The starting design was an antibody Fv, a pair of heavy and light variable domains, directed at a dynein light chain from a vascular plant.

Target sequence: MLEGKALIQDTDMPKRMQLQAMSCASQALDLFDVADCKNIAAHIKKEFDRRYGPGWQCVVGSNFGCFFTHREGTFIYFCLETLYFLIFKAAAAATPA

Starting design: VH: QVQLVQSGAEVKKPGASVKVSCKASGYILLNVLYNWMRQAPGQGLEWMGWIKVRNGKTTYADKFQGRVTFTLDTSISTAYMELSRLRSDDTAVYYCARAHIILNSFYLAKWGQGTLVTVSS VL: DVVMTQSPLSLPVTLGQPASISCRSSQSLYDEDLGDVLHWYLQKPGQSPQLLIYLASLRDWGVPDRFSGSGSGTDFTLKISRVEAEDVGVYYCMQELEFRVTFGQGTKLEIK

A model of the two together, with the target as the first chain:
């Protein structure tokens, strides 16, 4: 068995999208230094926007707390190497009543 | 960006050995494999095996078992492939490729530029 | 070893037309956790191979959506909906079942 695979902490994404999220994070680690978390997050957000339409958000770091509202089926939180990755699509703005 | 830079072309006689290096730029990742492939002139890709960075575990294709050795020098981010008892049909371009391990799978996203090894009398 | 057989081995195609490449394995490539562990690469002239499709049907990030993969078990297909000049090269399927790799023979795509 291979060791060191990504560890999914929590998600409501479909399985294929989970694989694509981890794939995109792996690509970002080939493009940017591990310490360059802002550019890693930007890369992932931009690639998700291209593939799945606008509104994606991404947080990357070694230690953070977060609380947010997301569209159903668009959330993943996972660890790869020493970094944690949070990807979600922001909820559409509601029309005031 | 990560670059995988391989050592230069080599000309060897039958019976000799060759050692090809593959240096990764940037920082060291642990959850990756270095794979080695070769491509004889005008032919397709042939897998030789892989080495896991975290623990140095190796897997060799049956065809190369006993003739090939993979090693790592993590202090300089370099993987090595040594092929012994060379014969003329070992003439090929040799590639390294680094793969991230995702679940129990991998795919070869980042490739070196290739190293031509020519075995001639 | 798992044998991978590609067809056709040579594929001349007119710009703008679709192309289809078949890959057959000697045994099922299904993994219970991942699905089919079958990947497609393109080697453009004078370049190292580059990943196109992983796990039978997932496009790698940055690969144009005119590329698609399908199939399961032992039969897999790579399709290009509209061939462009930059698509010229040799296409390989690759399996990695049980962490051991084999490639198909390659399919050379040319503009006619």
């Amino acid at each position: 068995m291979l060791e060191g695979k990504a560890l999914i902490q929590d998600t409501d994404m479909p399985k294929r999208m989970q694989l694509q999220a981890m794939s995109c994070a792996s690509q970002a680690l080939d493009l940017f230094d591990v310490a360059d978390c802002k550019n890693i997050a930007a890369h992932i957000k931009k690639e998700f926007d291209r593939r799945y339409g606008p509104g994606w958000q991404c947080v990357v770091g070694s230690n953070f707390g977060c609380f947010f509202t997301h569209r159903e089926g668009t959330f993943i939180y996972f660890c790869l190497e020493t970094l944690y990755f949070l990807i979600f699509k922001a909820a559409a703005a509601a029309t005031p009543a | 960006q990560v670059q995988l830079v391989q050592s230069g072309a080599e000309v060897k006689k039958p019976g000799a050995s060759v050692k090809v290096s593959c240096k990764a730029s940037g920082y060291i990742l642990l959850n990756v494999l270095y794979n080695w492939m070769r491509q004889a002139p005008g032919q397709g890709l042939e897998w030789m095996g892989w080495i896991k960075v975290r623990n140095g575990k190796t897997t060799y294709a049956d065809k190369f078992q006993g003739r090939v050795t993979f090693t790592l020098d993590t202090s300089i981010s370099t993987a090595y492939m040594e092929l012994s008892r060379l014969r003329s049909d070992d003439t090929a371009v040799y590639y390294c490729a680094r793969a991230h391990i995702i679940l129990n799978s991998f795919y070869l996203a980042k490739w070196g530029q290739g190293t031509l090894v020519t075995v001639s009398s | 070893d798992v044998v991978m057989t590609q067809s056709p081995l040579s594929l001349p195609v007119t710009l703008g037309q679709p192309a289809s490449i078949s890959c057959r394995s000697s045994q099922s490539l299904y993994d219970e956790d991942l699905g089919d562990v079958l990947h497609w690469y393109l080697q453009k002239p004078g370049q190292s191979p580059q990943l196109l499709i992983y796990l039978a049907s997932l496009r790698d990030w940055g690969v144009p959506d005119r590329f698609s993969g399908s199939g399961s078990g032992t039969d897999f297909t790579l399709k290009i909906s509209r061939v462009e000049a930059e698509d010229v090269g040799v296409y390989y399927c690759m399996q990695e079942l049980e962490f051991r790799v084999t490639f198909g023979q390659g399919t050379k795509l040319e503009i006619k």

Every structure described here was modeled, and every binding outcome is a prediction rather than a measurement. "Heavy" and "light" refer to the antibody's chains, each numbered sequentially rather than by an antibody scheme.

The Fv lay across a helical face of the target and its neighboring loops. Heavy CDR-H3 reached from the target's N-terminus to Asp30, while CDR-H1 met target Gly4, Asp33, Val34 and Glu81. Light CDR-L2 covered helical residues including target Arg16, Gln20 and Arg51. Each design was compared with the best one so far, called the template.

## Design 1: light W61V

After light W61V, the binder showed about the same predicted affinity as the template. Light Trp61 had hydrogen-bonded to the backbone of target Gln20 and rested against Gln20, Ser23, Cys24, Glu47, Phe48 and Arg51. The much smaller valine touched target His43 instead. The contacts do not explain why so large a loss was tolerated. The template kept tryptophan.

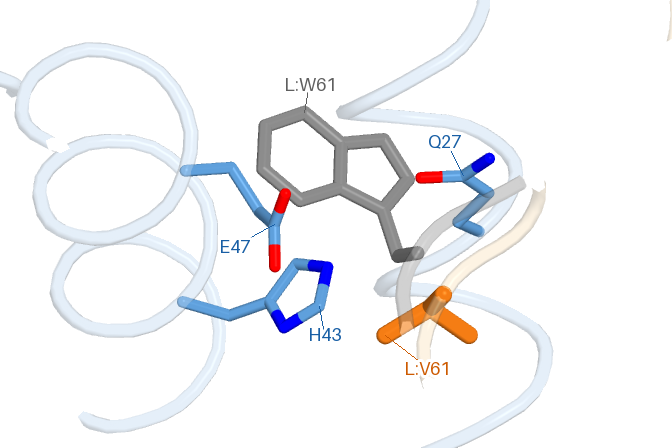
Light W61V near target Gln27, His43 and Glu47, with the old binder laid onto the new pose, the old side chain gray, the new one orange and target residues blue. Dashes in these pictures mark polar contacts in a single prediction; the text follows the consensus of the predictions, so the two can differ.

## Design 2: heavy I101L

The heavy I101L variant was predicted to keep roughly the template's affinity. Both isomers packed against target Leu2 from CDR-H3, suggesting that the branching of this side chain mattered little. The replacement was not retained.

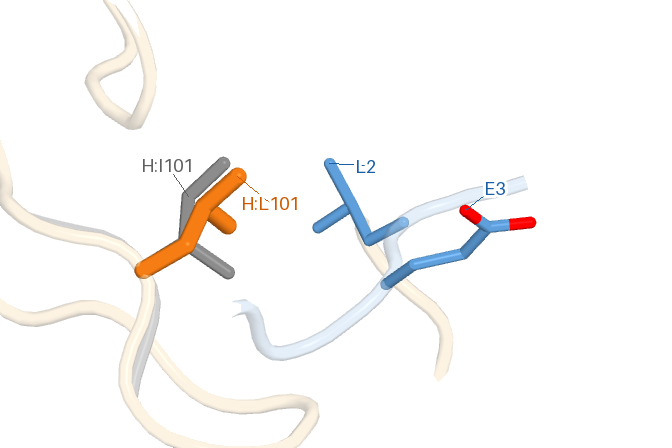
Heavy I101L beside target Leu2 and Glu3.

## Design 3: heavy R98N

Following heavy R98N, the complex showed severely impaired predicted binding. Heavy Arg98, at the base of CDR-H3, had formed a salt bridge with target Asp30, whereas the short, neutral asparagine found no stable partner. Heavy His100 also lost its hydrogen bond to the backbone of target Ser26, and heavy Leu30 its bond to target Glu81. The arginine probably both paired with the acid and helped position the nearby loops. It stayed in the template.

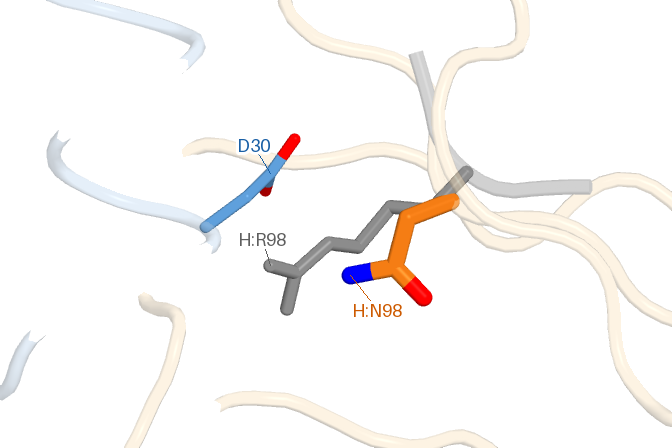
Heavy R98N beside target Asp30.

## Design 4: heavy K52N and I101E

Together, heavy K52N and I101E left the binder on par with the template in predicted binding. Heavy Lys52 had formed a salt bridge with target Glu3, while asparagine only grazed Met1. Glutamate at heavy 101 still lay against target Leu2, plausibly through its methylene groups. New contacts elsewhere, including a hydrogen bond from light Trp61 to target Ser23, may have offset the lost bridge. Neither replacement was kept.

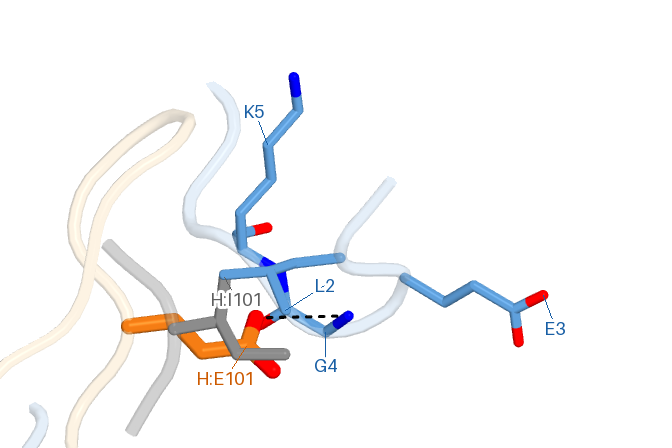
Heavy I101E beside target Leu2, Glu3, Gly4 and Lys5.

## Design 5: light L58Y

After light L58Y, computed affinity remained close to the template's. Leucine at this CDR-L2 position had touched target Arg16 and Gln20, and the larger tyrosine also reached Leu19. However, light Leu55 and Ser57 lost their hydrogen bonds to target Arg16, perhaps canceling any benefit. The template was unchanged.

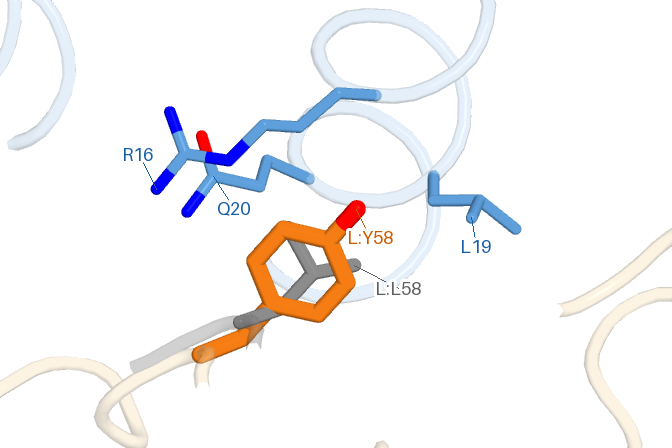
Light L58Y beside target Arg16, Leu19 and Gln20.

## Design 6: light L58M

The light L58M variant was expected to bind about as well as the template. Flexible methionine preserved the contacts with target Arg16 and Gln20 and added Leu19, while light Asp65 gained a salt bridge to target Arg50. These additions brought no clear advantage, and leucine stayed.

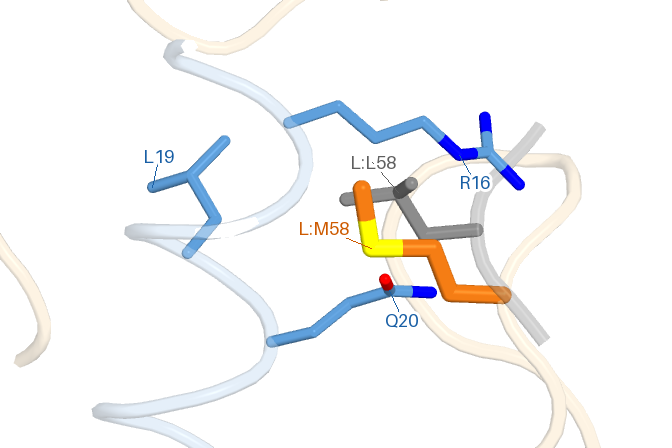
Light L58M beside target Arg16, Leu19 and Gln20.

## Design 7: heavy Y27F

Following heavy Y27F, modeled binding was essentially unchanged. The CDR-H1 tyrosine had rested on target Asp33 and Val34, whereas phenylalanine held only Asp33. The hydroxyl group therefore appeared to contribute little. The replacement was set aside.

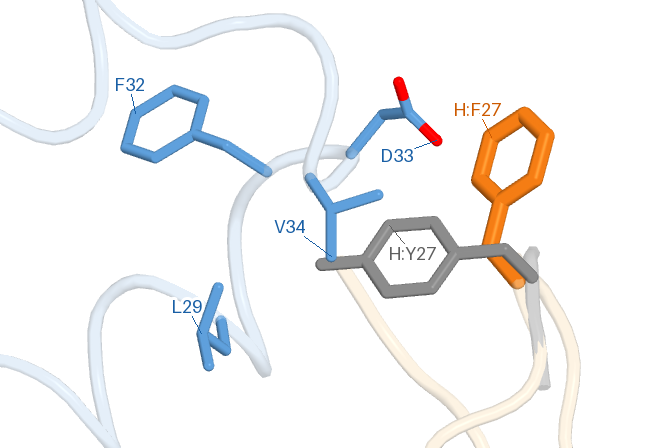
Heavy Y27F near target Leu29, Phe32, Asp33 and Val34.

## Design 8: light L34V

In predicted binding, light L34V made the binder superior to the template. The CDR-L1 leucine had only brushed target Arg16 and Leu19, and valine only brushed Leu19, so direct contact did not explain the gain. Nearby, light Asp33 formed a salt bridge with target Lys5, and light Trp61 gained a hydrogen bond to target Ser23 as heavy Tyr107 lost one. The smaller side chain may have let its loop settle differently. This design became the template.

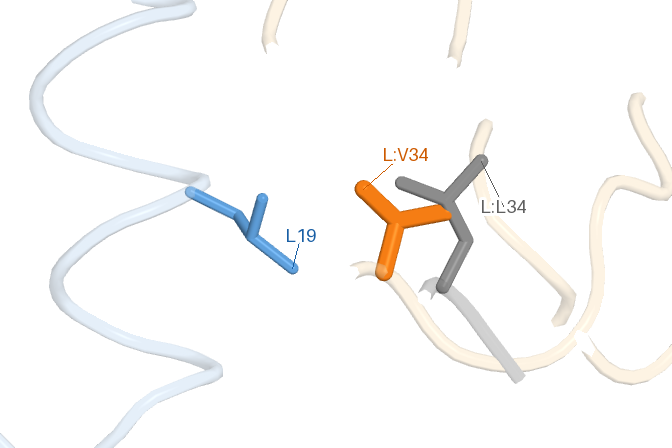
Light L34V near target Leu19.

## Design 9: heavy L103T and light D33Q

After heavy L103T and light D33Q, the binder showed a loss in predicted affinity. Heavy Leu103 had packed against target Lys5 and Met22, while threonine made a backbone-to-backbone hydrogen bond with Gly4. Neutral glutamine at light 33 gave up the salt bridge to target Lys5 and bonded through its backbone to Lys15. Either the lost packing or the lost charge could have been responsible, and both replacements were discarded.

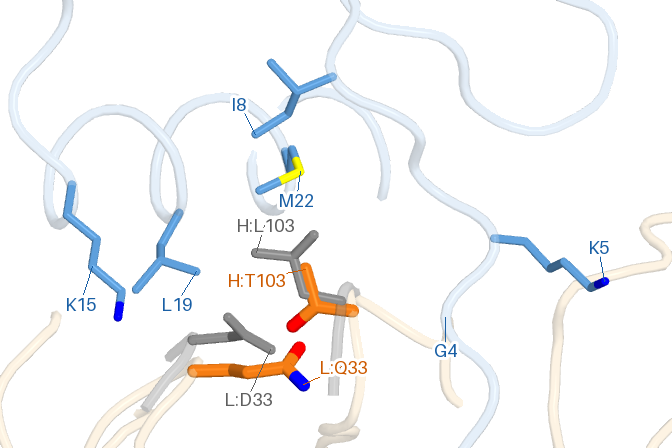
Heavy L103T and light D33Q among target Gly4, Lys5, Ile8, Lys15, Leu19 and Met22.

## Design 10: light L58F

The light L58F variant roughly matched the template's computed affinity. Phenylalanine touched target Arg16 and Gln20, as leucine had. Elsewhere, the salt bridge to target Lys5 disappeared, and heavy Tyr107 regained its hydrogen bond to target Ser23. Light 58 thus seemed to accept various bulky side chains without preference, and leucine remained.

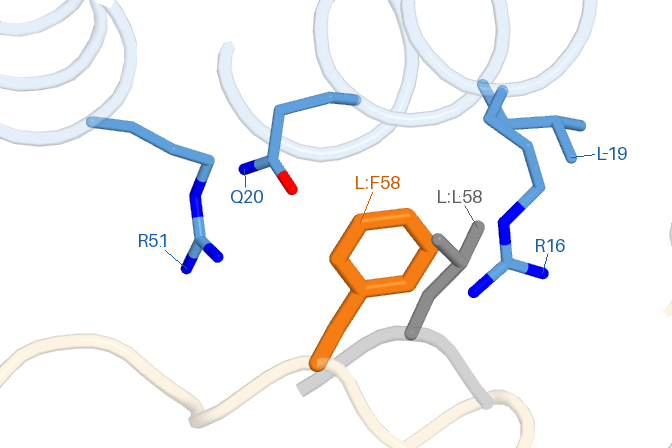
Light L58F near target Arg16, Leu19, Gln20 and Arg51.

## Design 11: light D33E and Y54M

Following light D33E and Y54M, the complex showed improved predicted binding. Glutamate, longer than aspartate but equally charged, kept the salt bridge to target Lys5 and added a hydrogen bond from its backbone to Lys15. At framework position 54, methionine gave up tyrosine's hydrogen bond to target Ser23 but still packed against it. A longer acid may suit this lysine-bearing patch, although neither replacement was tested alone. Both entered the template.

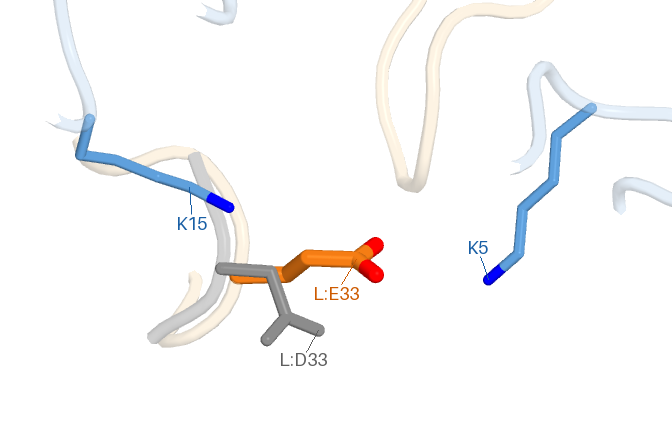
Light D33E beside target Lys5 and Lys15.

## Design 12: heavy I101S

Heavy I101S left the binder level with the template in expected binding. Isoleucine had touched target Leu2 and Lys5 and shared a backbone hydrogen bond with Ala6, while the small, polar serine kept only Lys5. Together with the leucine and glutamate variants, this suggested a permissive position. Serine was not carried forward.

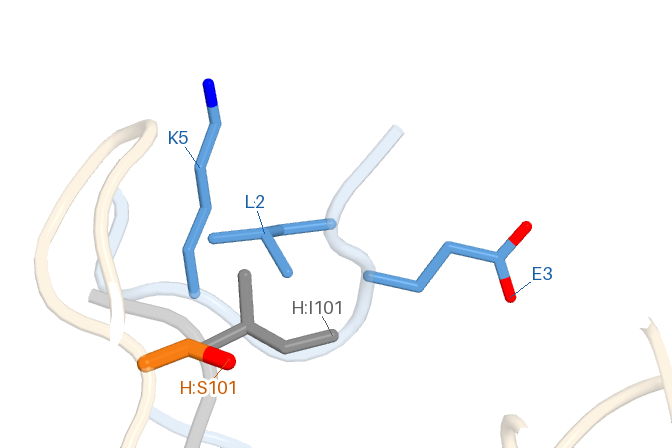
Heavy I101S near target Leu2, Glu3 and Lys5.

## Design 13: heavy Y27R and light W61I

After heavy Y27R and light W61I, predicted affinity fell below the template's. Arginine preserved tyrosine's contacts with target Asp33 and Val34. Isoleucine touched target Cys24, Gln27, His43 and Glu47, but lacked tryptophan's hydrogen bonds and its packing against Gln20, Ser23, Phe48 and Arg51. Loss of the indole is a tempting explanation, yet valine had been tolerated there in the starting design. The arginine or the altered template may also have mattered. Neither replacement was kept.

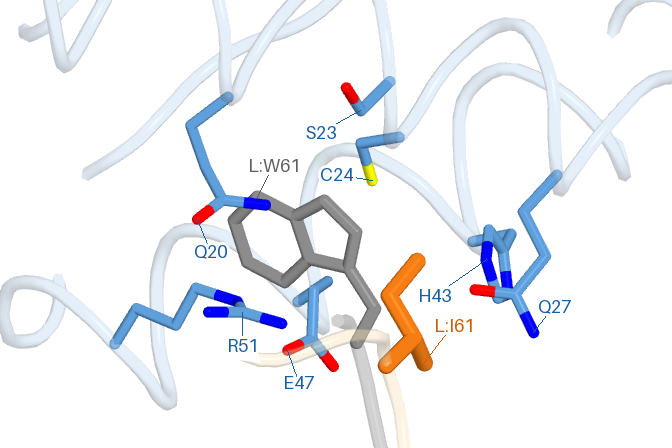
Light W61I among target Gln20, Ser23, Cys24, Gln27, His43, Glu47 and Arg51.

## Design 14: heavy Y107F

The heavy Y107F variant was predicted to retain about the same affinity. In this template, heavy Tyr107 leaned on target Ser23 without hydrogen-bonding to it, so removing the hydroxyl probably cost little, even though phenylalanine scarcely reached the serine. Tyrosine stayed.

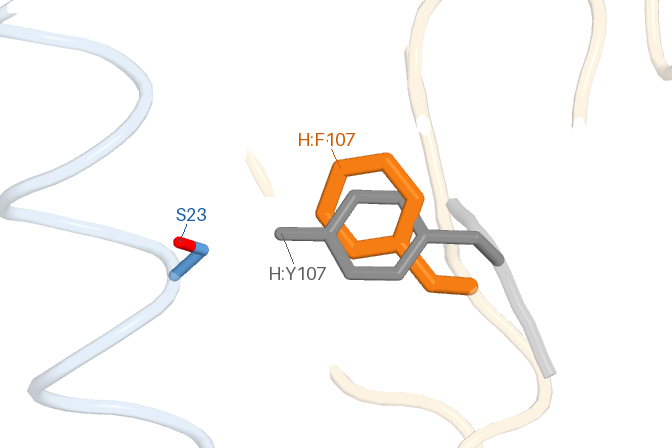
Heavy Y107F near target Ser23.

## Design 15: light D60Y

Following light D60Y, modeled binding improved. Aspartate at this CDR-L2 position had bonded to target Arg51 through its backbone. Tyrosine preserved that bond and also packed against target Gln27, while light Met54 and Arg59 gained contacts with target Gln20. The ring probably covered surface that the short acid had left unused. The replacement was retained.

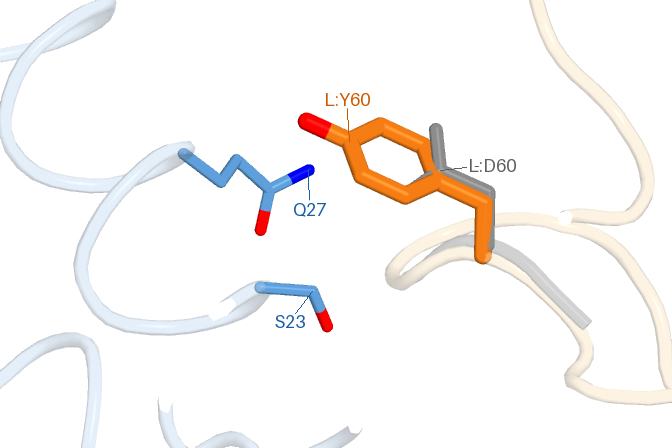
Light D60Y near target Ser23 and Gln27.

## The resulting binder

Design 15 was the best overall, with far better predicted binding than the starting design. It carried light D33E, L34V, Y54M and D60Y, and an unaltered heavy chain.

Final design: VH: QVQLVQSGAEVKKPGASVKVSCKASGYILLNVLYNWMRQAPGQGLEWMGWIKVRNGKTTYADKFQGRVTFTLDTSISTAYMELSRLRSDDTAVYYCARAHIILNSFYLAKWGQGTLVTVSS VL: DVVMTQSPLSLPVTLGQPASISCRSSQSLYDEEVGDVLHWYLQKPGQSPQLLIMLASLRYWGVPDRFSGSGSGTDFTLKISRVEAEDVGVYYCMQELEFRVTFGQGTKLEIK

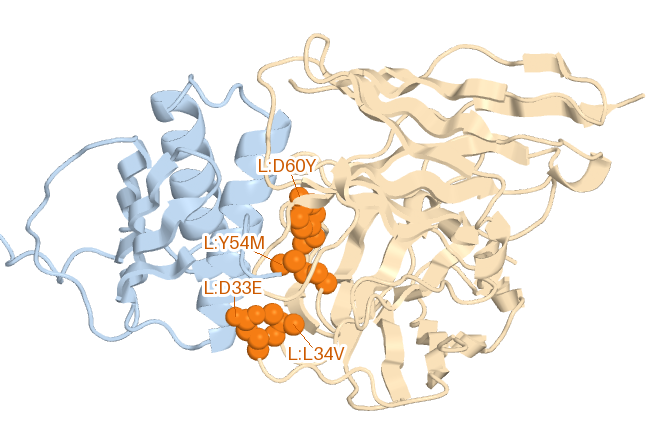
The final complex, with the target pale blue, the binder pale orange and side chains that differ from the start as orange spheres.

Against this target, the predictions most clearly favored arginine at heavy 98, paired with target Asp30, which heavy His100 also engaged. They supported an acid at light 33 facing target Lys5, a compact valine at light 34, and tyrosine at light 60 against target Gln27. Methionine at light 54 was favored in combination with light Glu33. Light Trp61 spread broadly over the target's helices, though the evidence that it was needed was mixed.

Light 58 tolerated several bulky side chains, and heavy 101 even accepted polar ones, without predicted gain. The predictions argued against a short, neutral residue at heavy 98 above all, and also against neutralizing light 33 while shrinking heavy 103, or combining arginine at heavy 27 with isoleucine at light 61.